# Reading a minibinder interface one substitution at a time

The target was a helix-turn-helix transcriptional regulator from Pseudonocardiaceae.

Target sequence: MRQDPPVRSYAVTHPAGTIVPPQPPGWHQVLLTTTGAMTLELPDGSWFVPPGAAVEVPAGVPHRVRAVATVRLRTLYLRGARPGPARVVRVVPLLRELLLAAVARAPLYPDDDRAAAALLDLTERELAAATTMTPLLLTLPTDPAARRVAERILAAPGDPAGVDALCRGCGAGRRTVERRFREGTGLGVAAWRRRARLVAALAELADGRPLAGVAHAAGYATPSAFGAMVKAELGSSPGALVRAP

Starting minibinder: MRFRIRVELSRDGGEPVPLPEEFRDVKVKIKRSELALAHEGKNPLGRVLIAAEKYAWENGLNPKIEVEEID

Predicted structure:
């Protein structure tokens, strides 16, 4: 048996509502979703990963991946450090086929195999050129007062309390909190709360909860209002996002 | 909730390898409330997934693991 290969792969199905198991440290990861949707949770926020997108996670970056729908993952592991932060990337057809080929053929030994070296070189070049998708869900504010408001929202996203009430006792007035939210997250408090409600709702949909109950718990009067919000934020209806094949 | 777990292991270039008996056509039962605990190995689904992934990793193999809810 050869020494440990510099490139390995996993092809694993994760049922809706599960968390993807952590992987051994020291490996850069590229997780391609061939079906299903998931969230990427980092210390500074949460991202939505639609079907067909990929997640790139550098070695040593703390993260959590949660299946929103049953997810078929194709994961490529590259030994060693790679520059850049964790991100969600748009996967164009060439990159998709390169990732699938690398996963199918791993373990790869590029030092001993010219075809493997060529495949990895092109794959890494296409990854470096890939468009980073903007965070679709949440970025956490870093300012202490704004952070307290965000934590209150996360503790009970469906709470009907107004923004003024959420800001009481956080250490700053509403105008200041709104400014600090925009500076740290790109969103005002109300918009940020709508996204927090979406994050909570995606987890409940993955658990198989009925749409009407999920919409109500997220603070929406009707499933139609909830569906419109989901489509506006993510480009797809709630049913389309979590539909099993 | 009941799941069927199918494991395939491969080496260089995707060549299939024999599957250890403990990973052949595994079925497990868990409570829905425990589903998120799989990543910590705190339910039967997680224990099988982690064991299969660890075996594959330690032996330089690539796992393909399909998980299907049954019933």
């Amino acid at each position: 048996m050869r020494q440990d290969p510099p490139v390995r792969s996993y092809a694993v199905t994760h049922p809706a509502g599960t968390i993807v198991p952590p992987q051994p440290p020291g490996w850069h990861q590229v997780l391609l979703t061939t079906t299903g949707a998931m969230t990427l949770e980092l210390p500074d926020g949460s991202w939505f990963v639609p079907p067909g997108a990929a997640v790139e996670v550098p070695a040593g970056v703390p993260h959590r991946v949660r299946a929103v729908a049953t997810v078929r993952l194709r994961t490529l592991y590259l030994r060693g450090a790679r520059p850049g932060p964790a991100r969600v990337v748009r996967v164009v057809p060439l990159l998709r086929e390169l990732l699938l080929a690398a996963v199918a053929r791993a373990p790869l030994y590029p030092d001993d195999d010219r075809a493997a070296a060529a495949l990895l070189d092109l794959t890494e070049r296409e990854l470096a050129a890939a468009t980073t998708m903007t965070p679709l869900l949440l970025t956490l504010p870093t300012d202490p007062a704004a952070r307290r408001v965000a934590e209150r929202i996360l503790a009970a996203p469906g709470d009907p309390a107004g923004v003024d009430a959420l800001c009481r006792g956080c250490g700053a007035g509403r105008r200041t909190v709104e400014r600090r939210f925009r500076e740290g997250t790109g969103l005002g408090v109300a918009a940020w709360r709508r996204r927090a409600r979406l994050v909570a709702a995606l987890a409940e949909l993955a658990d198989g909860r009925p749409l009407a109950g999920v919409a109500h718990a997220a603070g929406y009067a009707t499933p139609s209002a909830f569906g419109a919000m989901v489509k506006a934020e993510l480009g797809s209806s709630p049913g389309a996002l979590v539909r099993a094949p | 909730m009941r799941f069927r777990i199918r494991v395939e292991l491969s080496r260089d270039g995707g060549e299939p390898v024999p599957l250890p008996e403990e990973f052949r056509d595994v079925k497990v039962k868990i409570k829905r409330s425990e589903l998120a605990l799989a990543h910590e190995g705190k339910n039967p689904l997680g224990r099988v997934l982690i064991a299969a992934e660890k075996y594959a990793w330690e032996n330089g193999l690539n796992p393909k693991i399909e998980v299907e809810e049954i019933d």

All structures and binding changes described here were computed by a model, and none was measured.

## 1. K64Q

The K64Q mutant came out level with the starting design in the prediction and was not kept. In the binder's fourth strand, Lys64 rested against the target's Ala11, and glutamine did the same. Both side chains have a stretch of methylene groups, which may be all that this contact needed, regardless of charge.

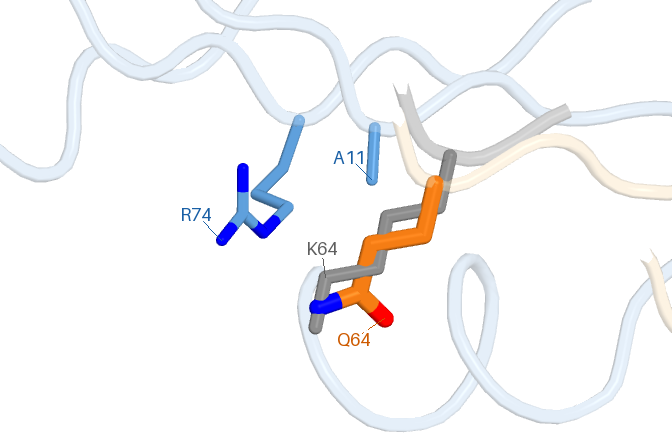
Close-up of K64Q, with the old side chain in gray, the new one in orange, and target residues Ala11 and Arg74 in blue. Dashes in these pictures mark polar contacts in a single prediction; the text counts only contacts that most of the models share.

## 2. E66I

E66I, further along the same strand, left predicted binding about where it was. The binder's Glu66 had formed a hydrogen bond with the target's Thr13 and a salt bridge with its Arg72. Isoleucine replaced these with simple packing against Thr13, while new contacts appeared elsewhere, including a backbone hydrogen bond from binder Val67 to that threonine. The gains and losses may have cancelled out, and glutamate stayed.

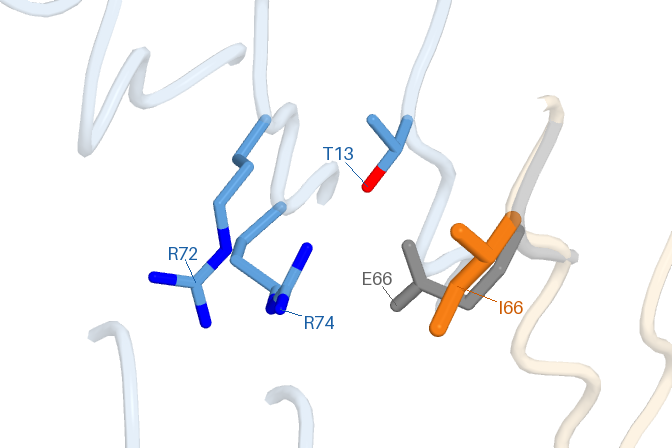
E66I beside the target's Thr13, Arg72 and Arg74.

## 3. A36S

The predicted effect of A36S, in the binder's first helix, was neutral. Ala36 had only grazed the target's Gly17, Ile19 and Arg66. Serine sat more closely against Ile19, while binder Glu53 lost its hydrogen bond to target Gln23. A hydroxyl has little to offer a hydrocarbon side chain, which could explain why the closer contact brought no benefit.

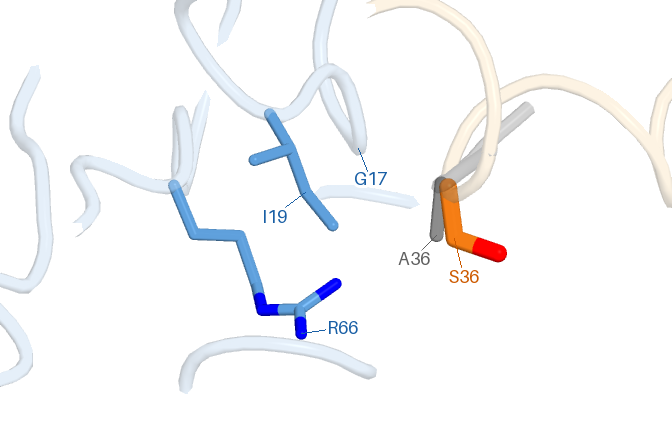
A36S with target residues Gly17, Ile19 and Arg66.

## 4. W57Q

W57Q was predicted to weaken binding. From the binder's second helix, Trp57 had nestled among the target's Arg8, Tyr10, Pro24, Trp27 and Tyr77, and its backbone had formed a hydrogen bond with Arg8. The mutant could not be placed reliably on the target, so the contacts of glutamine are unknown. A smaller, polar side chain was probably a poor replacement for a broad indole ring at such an aromatic patch.

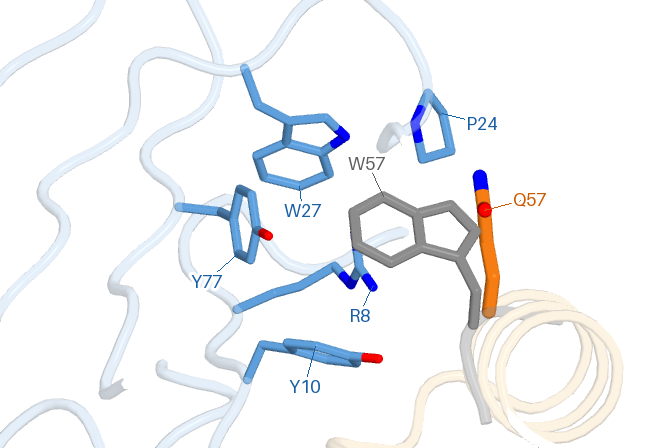
W57Q and the target's Arg8, Tyr10, Pro24, Trp27 and Tyr77.

## 5. N62W

The N62W mutant came out behind in the prediction, leaving the starting sequence as the best design so far. Asn62, in the binder's fourth strand, had made hydrogen bonds to the target's Ser9 and to the backbone of its Ala106, while also lying against that alanine. With tryptophan, the modelled complex was too uncertain to interpret. The bulky ring may have been unable to fit the space or to reproduce the hydrogen bonds of a small amide.

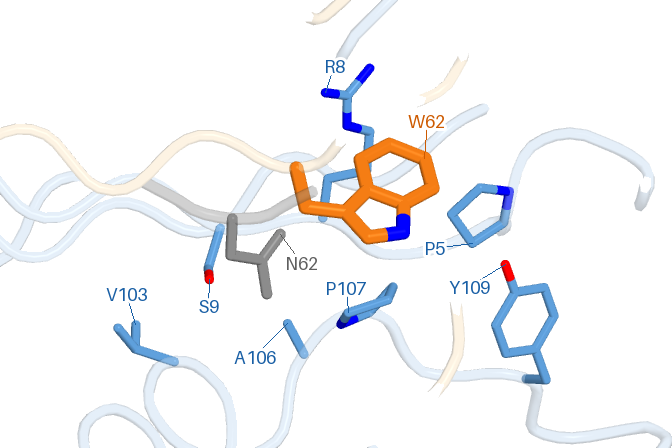
N62W among target residues including Ser9, Val103, Ala106 and Pro107.

## 6. G60P

G60P was predicted to strengthen binding, and this mutant became the best design so far. Gly60, in the loop after the binder's second helix, had only brushed the target's Arg8 and Pro107. Proline settled against target Pro5. Elsewhere, binder Asp12 gained contact with target Pro107 and binder His39 with target Pro21, although the hydrogen bonds to the target's Gln23 and Ala106 were lost.

Proline offers more nonpolar surface than glycine and sharply restricts the backbone. Either the added packing or a steadier loop could account for the gain.

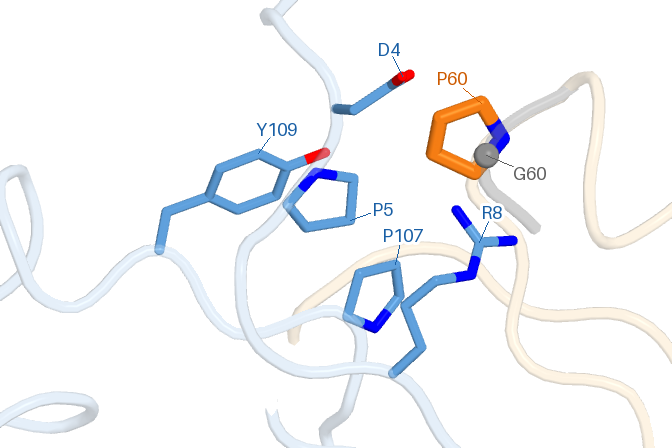
G60P with the target's Asp4, Pro5, Arg8, Pro107 and Tyr109.

## 7. I65F

Added to the G60P design, I65F had a negative predicted effect and was dropped. Ile65 sat where the binder's fourth strand paired with a target strand, making backbone hydrogen bonds to the target's Ala11 and Thr13 and touching its Val12. Phenylalanine kept all of this and also lay against target Tyr10, so the contacts alone do not explain the result. One possibility is that a compact, beta-branched side chain suited the paired strands better than a large ring.

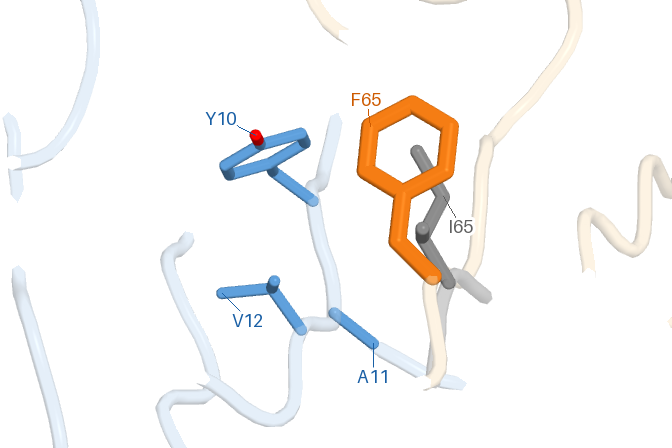
I65F next to target residues Tyr10, Ala11 and Val12.

## 8. I65R

I65R came out far behind the G60P design in the prediction. Arginine preserved isoleucine's backbone hydrogen bonds and its contact with target Val12, and even added a hydrogen bond to target His14. Despite some gains elsewhere, binder Asp12 lost its packing against the target's Pro107 and Tyr109, and binder Ala36 lost contact with target Ile19.

Placing a long, charged side chain in a largely nonpolar site probably cost more than a hydrogen bond could repay. As with phenylalanine, extra bulk may also have been a problem.

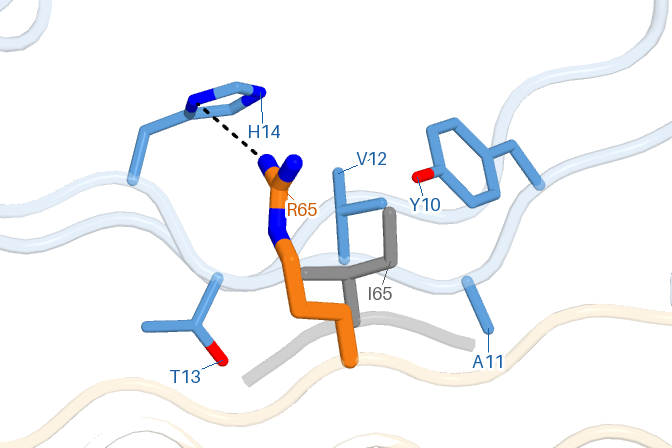
I65R alongside the target strand from Tyr10 to His14.

## 9. D12S

D12S came out ahead in the prediction and was carried forward with G60P. In the binder's first strand, Asp12 had formed a salt bridge with the target's Arg2 and leaned on its Pro107 and Tyr109. Serine gave up the salt bridge, kept the packing and formed a hydrogen bond to the backbone of Pro107. Binder Ile65 also lost contact with target Val12.

A serine hydroxyl can donate a hydrogen bond to a backbone carbonyl, which a charged aspartate cannot, and it is easier to pull out of water. Those advantages may have outweighed the lost charge pair.

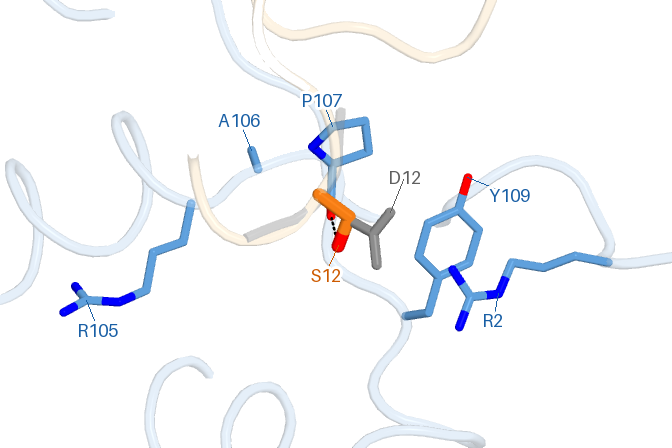
D12S with the target's Arg2, Arg105, Ala106, Pro107 and Tyr109.

## 10. V67I

V67I made no appreciable difference to the predicted binding of the G60P+D12S design. Valine and isoleucine both reached the target's Pro15 from the binder's fourth strand. The backbone hydrogen bond from this position to target Thr13 disappeared, but binder Glu66 gained a hydrogen bond to the same residue. The extra carbon seemed to rearrange the contacts without improving them, and valine was retained.

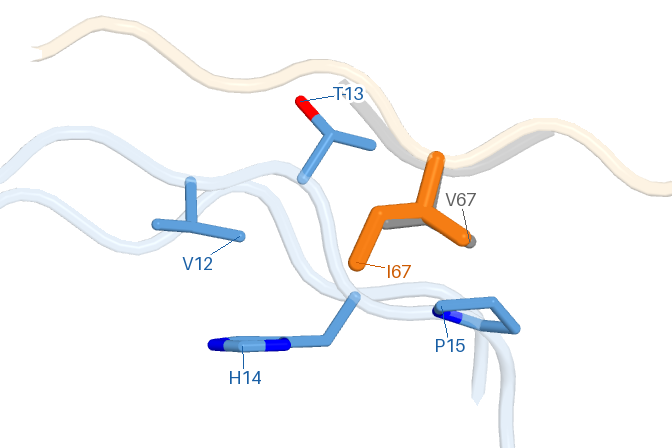
V67I near target residues Val12, Thr13, His14 and Pro15.

## 11. W57L

The predicted effect of W57L was negative, so tryptophan stayed. In the best design so far, binder Trp57 touched the target's Arg8, Pro24 and Trp27, whereas leucine reached only Arg8. The backbone hydrogen bond to that arginine shifted to binder Leu61, and binder Pro60 lost its contact with target Pro5.

Together with W57Q, this suggested that hydrophobic character alone was not enough here. The site appeared to need the reach and flat face of a large ring.

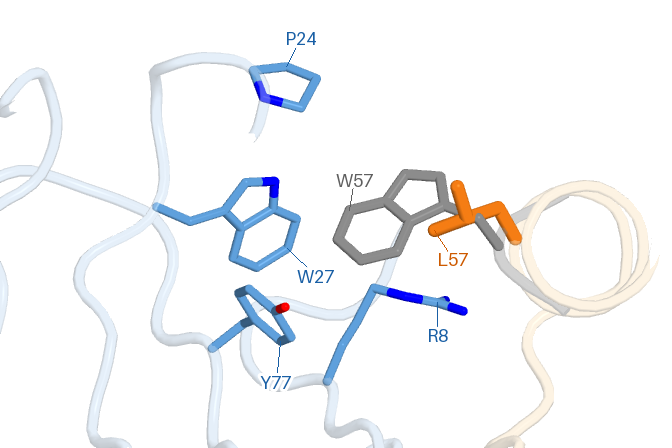
W57L and the target's Arg8, Pro24, Trp27 and Tyr77.

## 12. I65V

The I65V mutant roughly tied with the best design so far in the prediction and was set aside. Like isoleucine, valine touched the target's Tyr10 and kept the backbone hydrogen bonds to its Ala11 and Thr13. Next door, binder Glu66 gained salt bridges to target Arg72 and Arg74, while binder Val67 lost its backbone bond to Thr13. Tolerance of valine, after the setbacks with phenylalanine and arginine, supported a preference for compact, beta-branched hydrophobic residues.

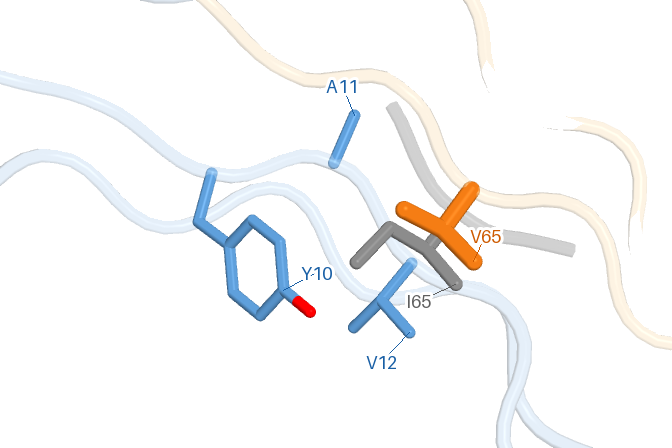
I65V beside the target's Tyr10, Ala11 and Val12.

## 13. S10Y

With S10Y, in the binder's first strand, predicted binding was essentially unchanged. Serine had made only glancing contact with the target's Ala104, and tyrosine was just as marginal against its Pro107. This position appeared to lie at the rim of the interface, where even a large ring found little to engage. The substitution was not kept.

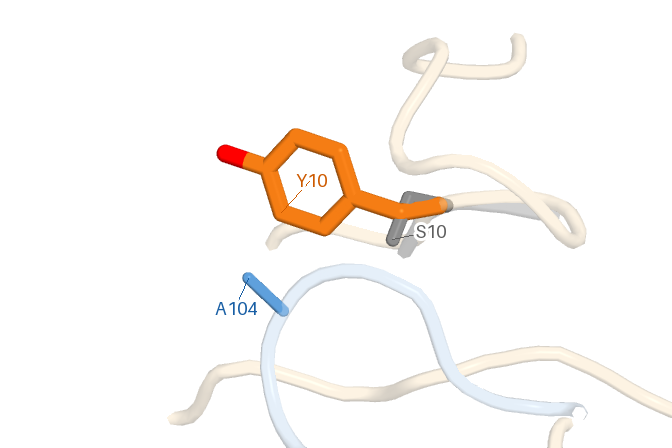
The binder substitution S10Y with target residue Ala104.

## 14. E53K

E53K reversed a charge in the binder's second helix, yet its predicted effect was neutral. Glu53 had both rested against the target's Tyr10 and formed a hydrogen bond with it. Lysine kept the packing and made a hydrogen bond to target Tyr77 instead. Tyrosine hydroxyls can donate or accept hydrogen bonds, which may be why a long side chain of either charge served. Glutamate remained in place.

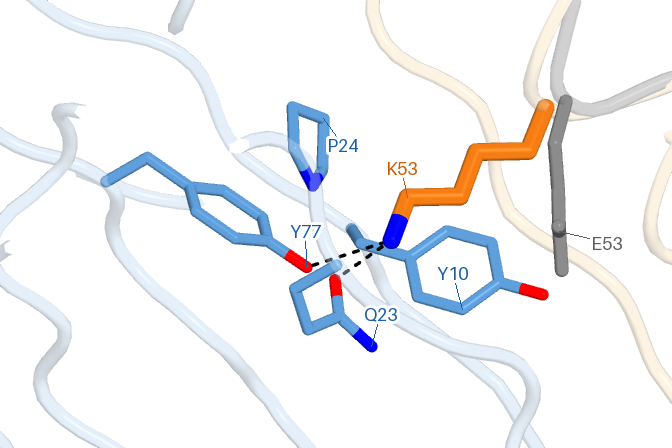
E53K among target residues Tyr10, Gln23, Pro24 and Tyr77.

## 15. H39R

H39R came out neither ahead nor behind in the prediction and was not carried forward. His39, in the binder's first helix, had lain against the target's Pro21, and arginine extended that contact to the neighboring Val20. These nonpolar loop side chains offered no partner for a positive charge, so the longer reach may have been worth little.

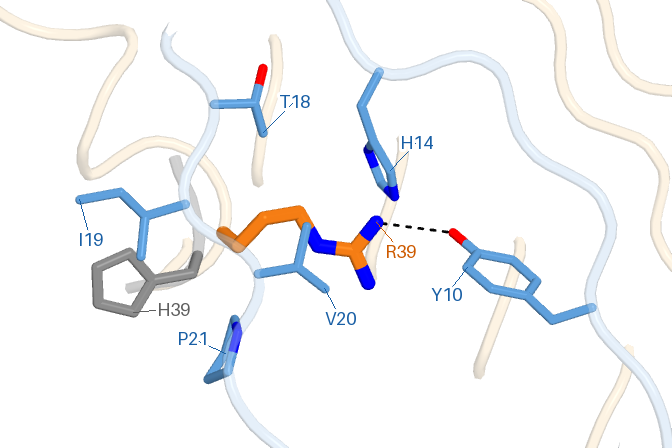
H39R with nearby target residues, including Ile19, Val20 and Pro21.

## 16. L61E

L61E was predicted to weaken binding greatly and was discarded. Leu61, in the binder loop beside Pro60, had scarcely reached the target's Pro107, and glutamate made only faint contact with that residue and target Arg2. The notable losses lay elsewhere. Binder Ser12 no longer nestled against the target's Pro107 and Tyr109, and binder Gly13 lost its backbone hydrogen bond to target Arg105. New contacts with the target's Arg8, Tyr10 and Gly17 evidently did not compensate.

Leucine may have provided hydrophobic support that held the binder's Ser12 and Gly13 in position. A residue can matter to an interface while hardly touching the target itself.

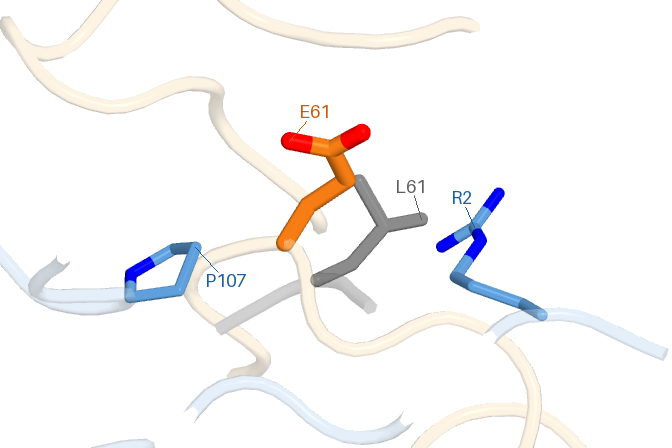
L61E with the target's Arg2 and Pro107.

## 17. P63A

P63A had a positive predicted effect and joined G60P+D12S. In the binder's fourth strand, proline and alanine both touched the target's Tyr10 and made a backbone hydrogen bond with its Ala11. The changes came farther away, where binder Leu35 and Leu45 gained contact with target Thr18 and Pro15, respectively, and the backbone of binder Glu53 formed a hydrogen bond to target Tyr10. Meanwhile, binder Ile65 lost contact with that tyrosine, and binder Val67 lost its backbone bond to target Thr13.

The local contacts do not explain the gain. Proline often fits poorly in a strand, so alanine may have let the binder settle more comfortably against the target.

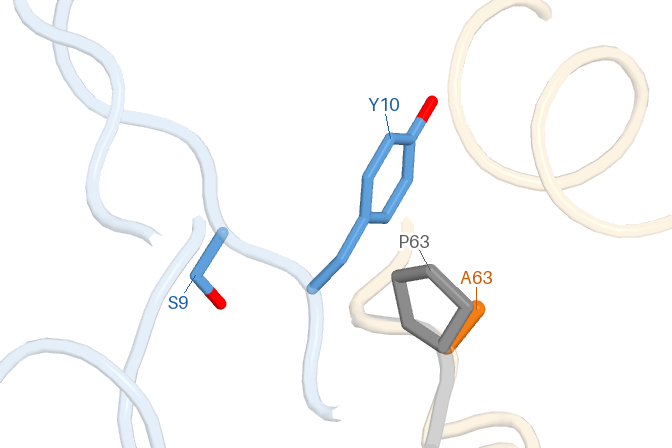
P63A next to target residues Ser9 and Tyr10.

## The final design

The best design overall carried D12S+G60P+P63A. It came out far ahead of the starting design in the prediction, and its interface was modelled with confidence.

Final sequence: MRFRIRVELSRSGGEPVPLPEEFRDVKVKIKRSELALAHEGKNPLGRVLIAAEKYAWENPLNAKIEVEEID

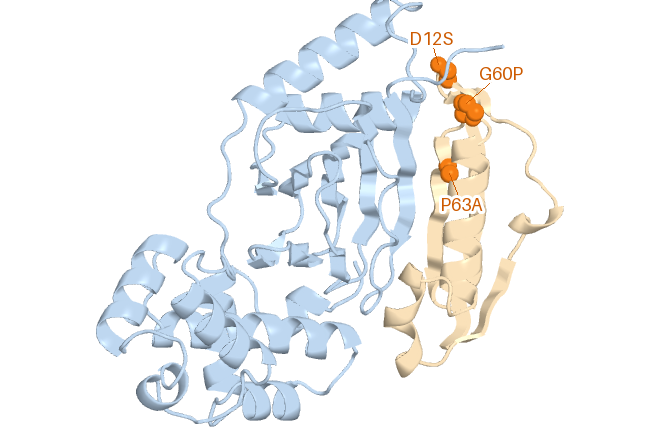
The whole final complex, with the target in pale blue, the binder in pale orange, and the side chains changed by D12S+G60P+P63A as orange spheres.

## What this target wants from a binder

The predictions favored a binder strand paired with the target's backbone at Ala11 and Thr13. Along that binder strand, they preferred asparagine to tryptophan at position 62, alanine to proline at 63, and a compact isoleucine or valine at 65. The other apparent anchor was binder Trp57, whose large aromatic ring spanned the target's Arg8, Tyr10, Pro24, Trp27 and Tyr77.

Around these anchors, the predictions favored a small hydrogen bond donor at binder position 12, facing target Pro107, along with a proline at 60, against target Pro5, and a hydrophobic leucine at 61. Binder positions 10, 36, 39, 53, 64, 66 and 67 each tolerated the one alternative tried, without a clear benefit.

The substitutions to avoid most, by predicted binding, were those that put a charge in place of the binder's Leu61 or Ile65. Large rings at positions 62 and 65 were also disfavored, as were smaller replacements for Trp57.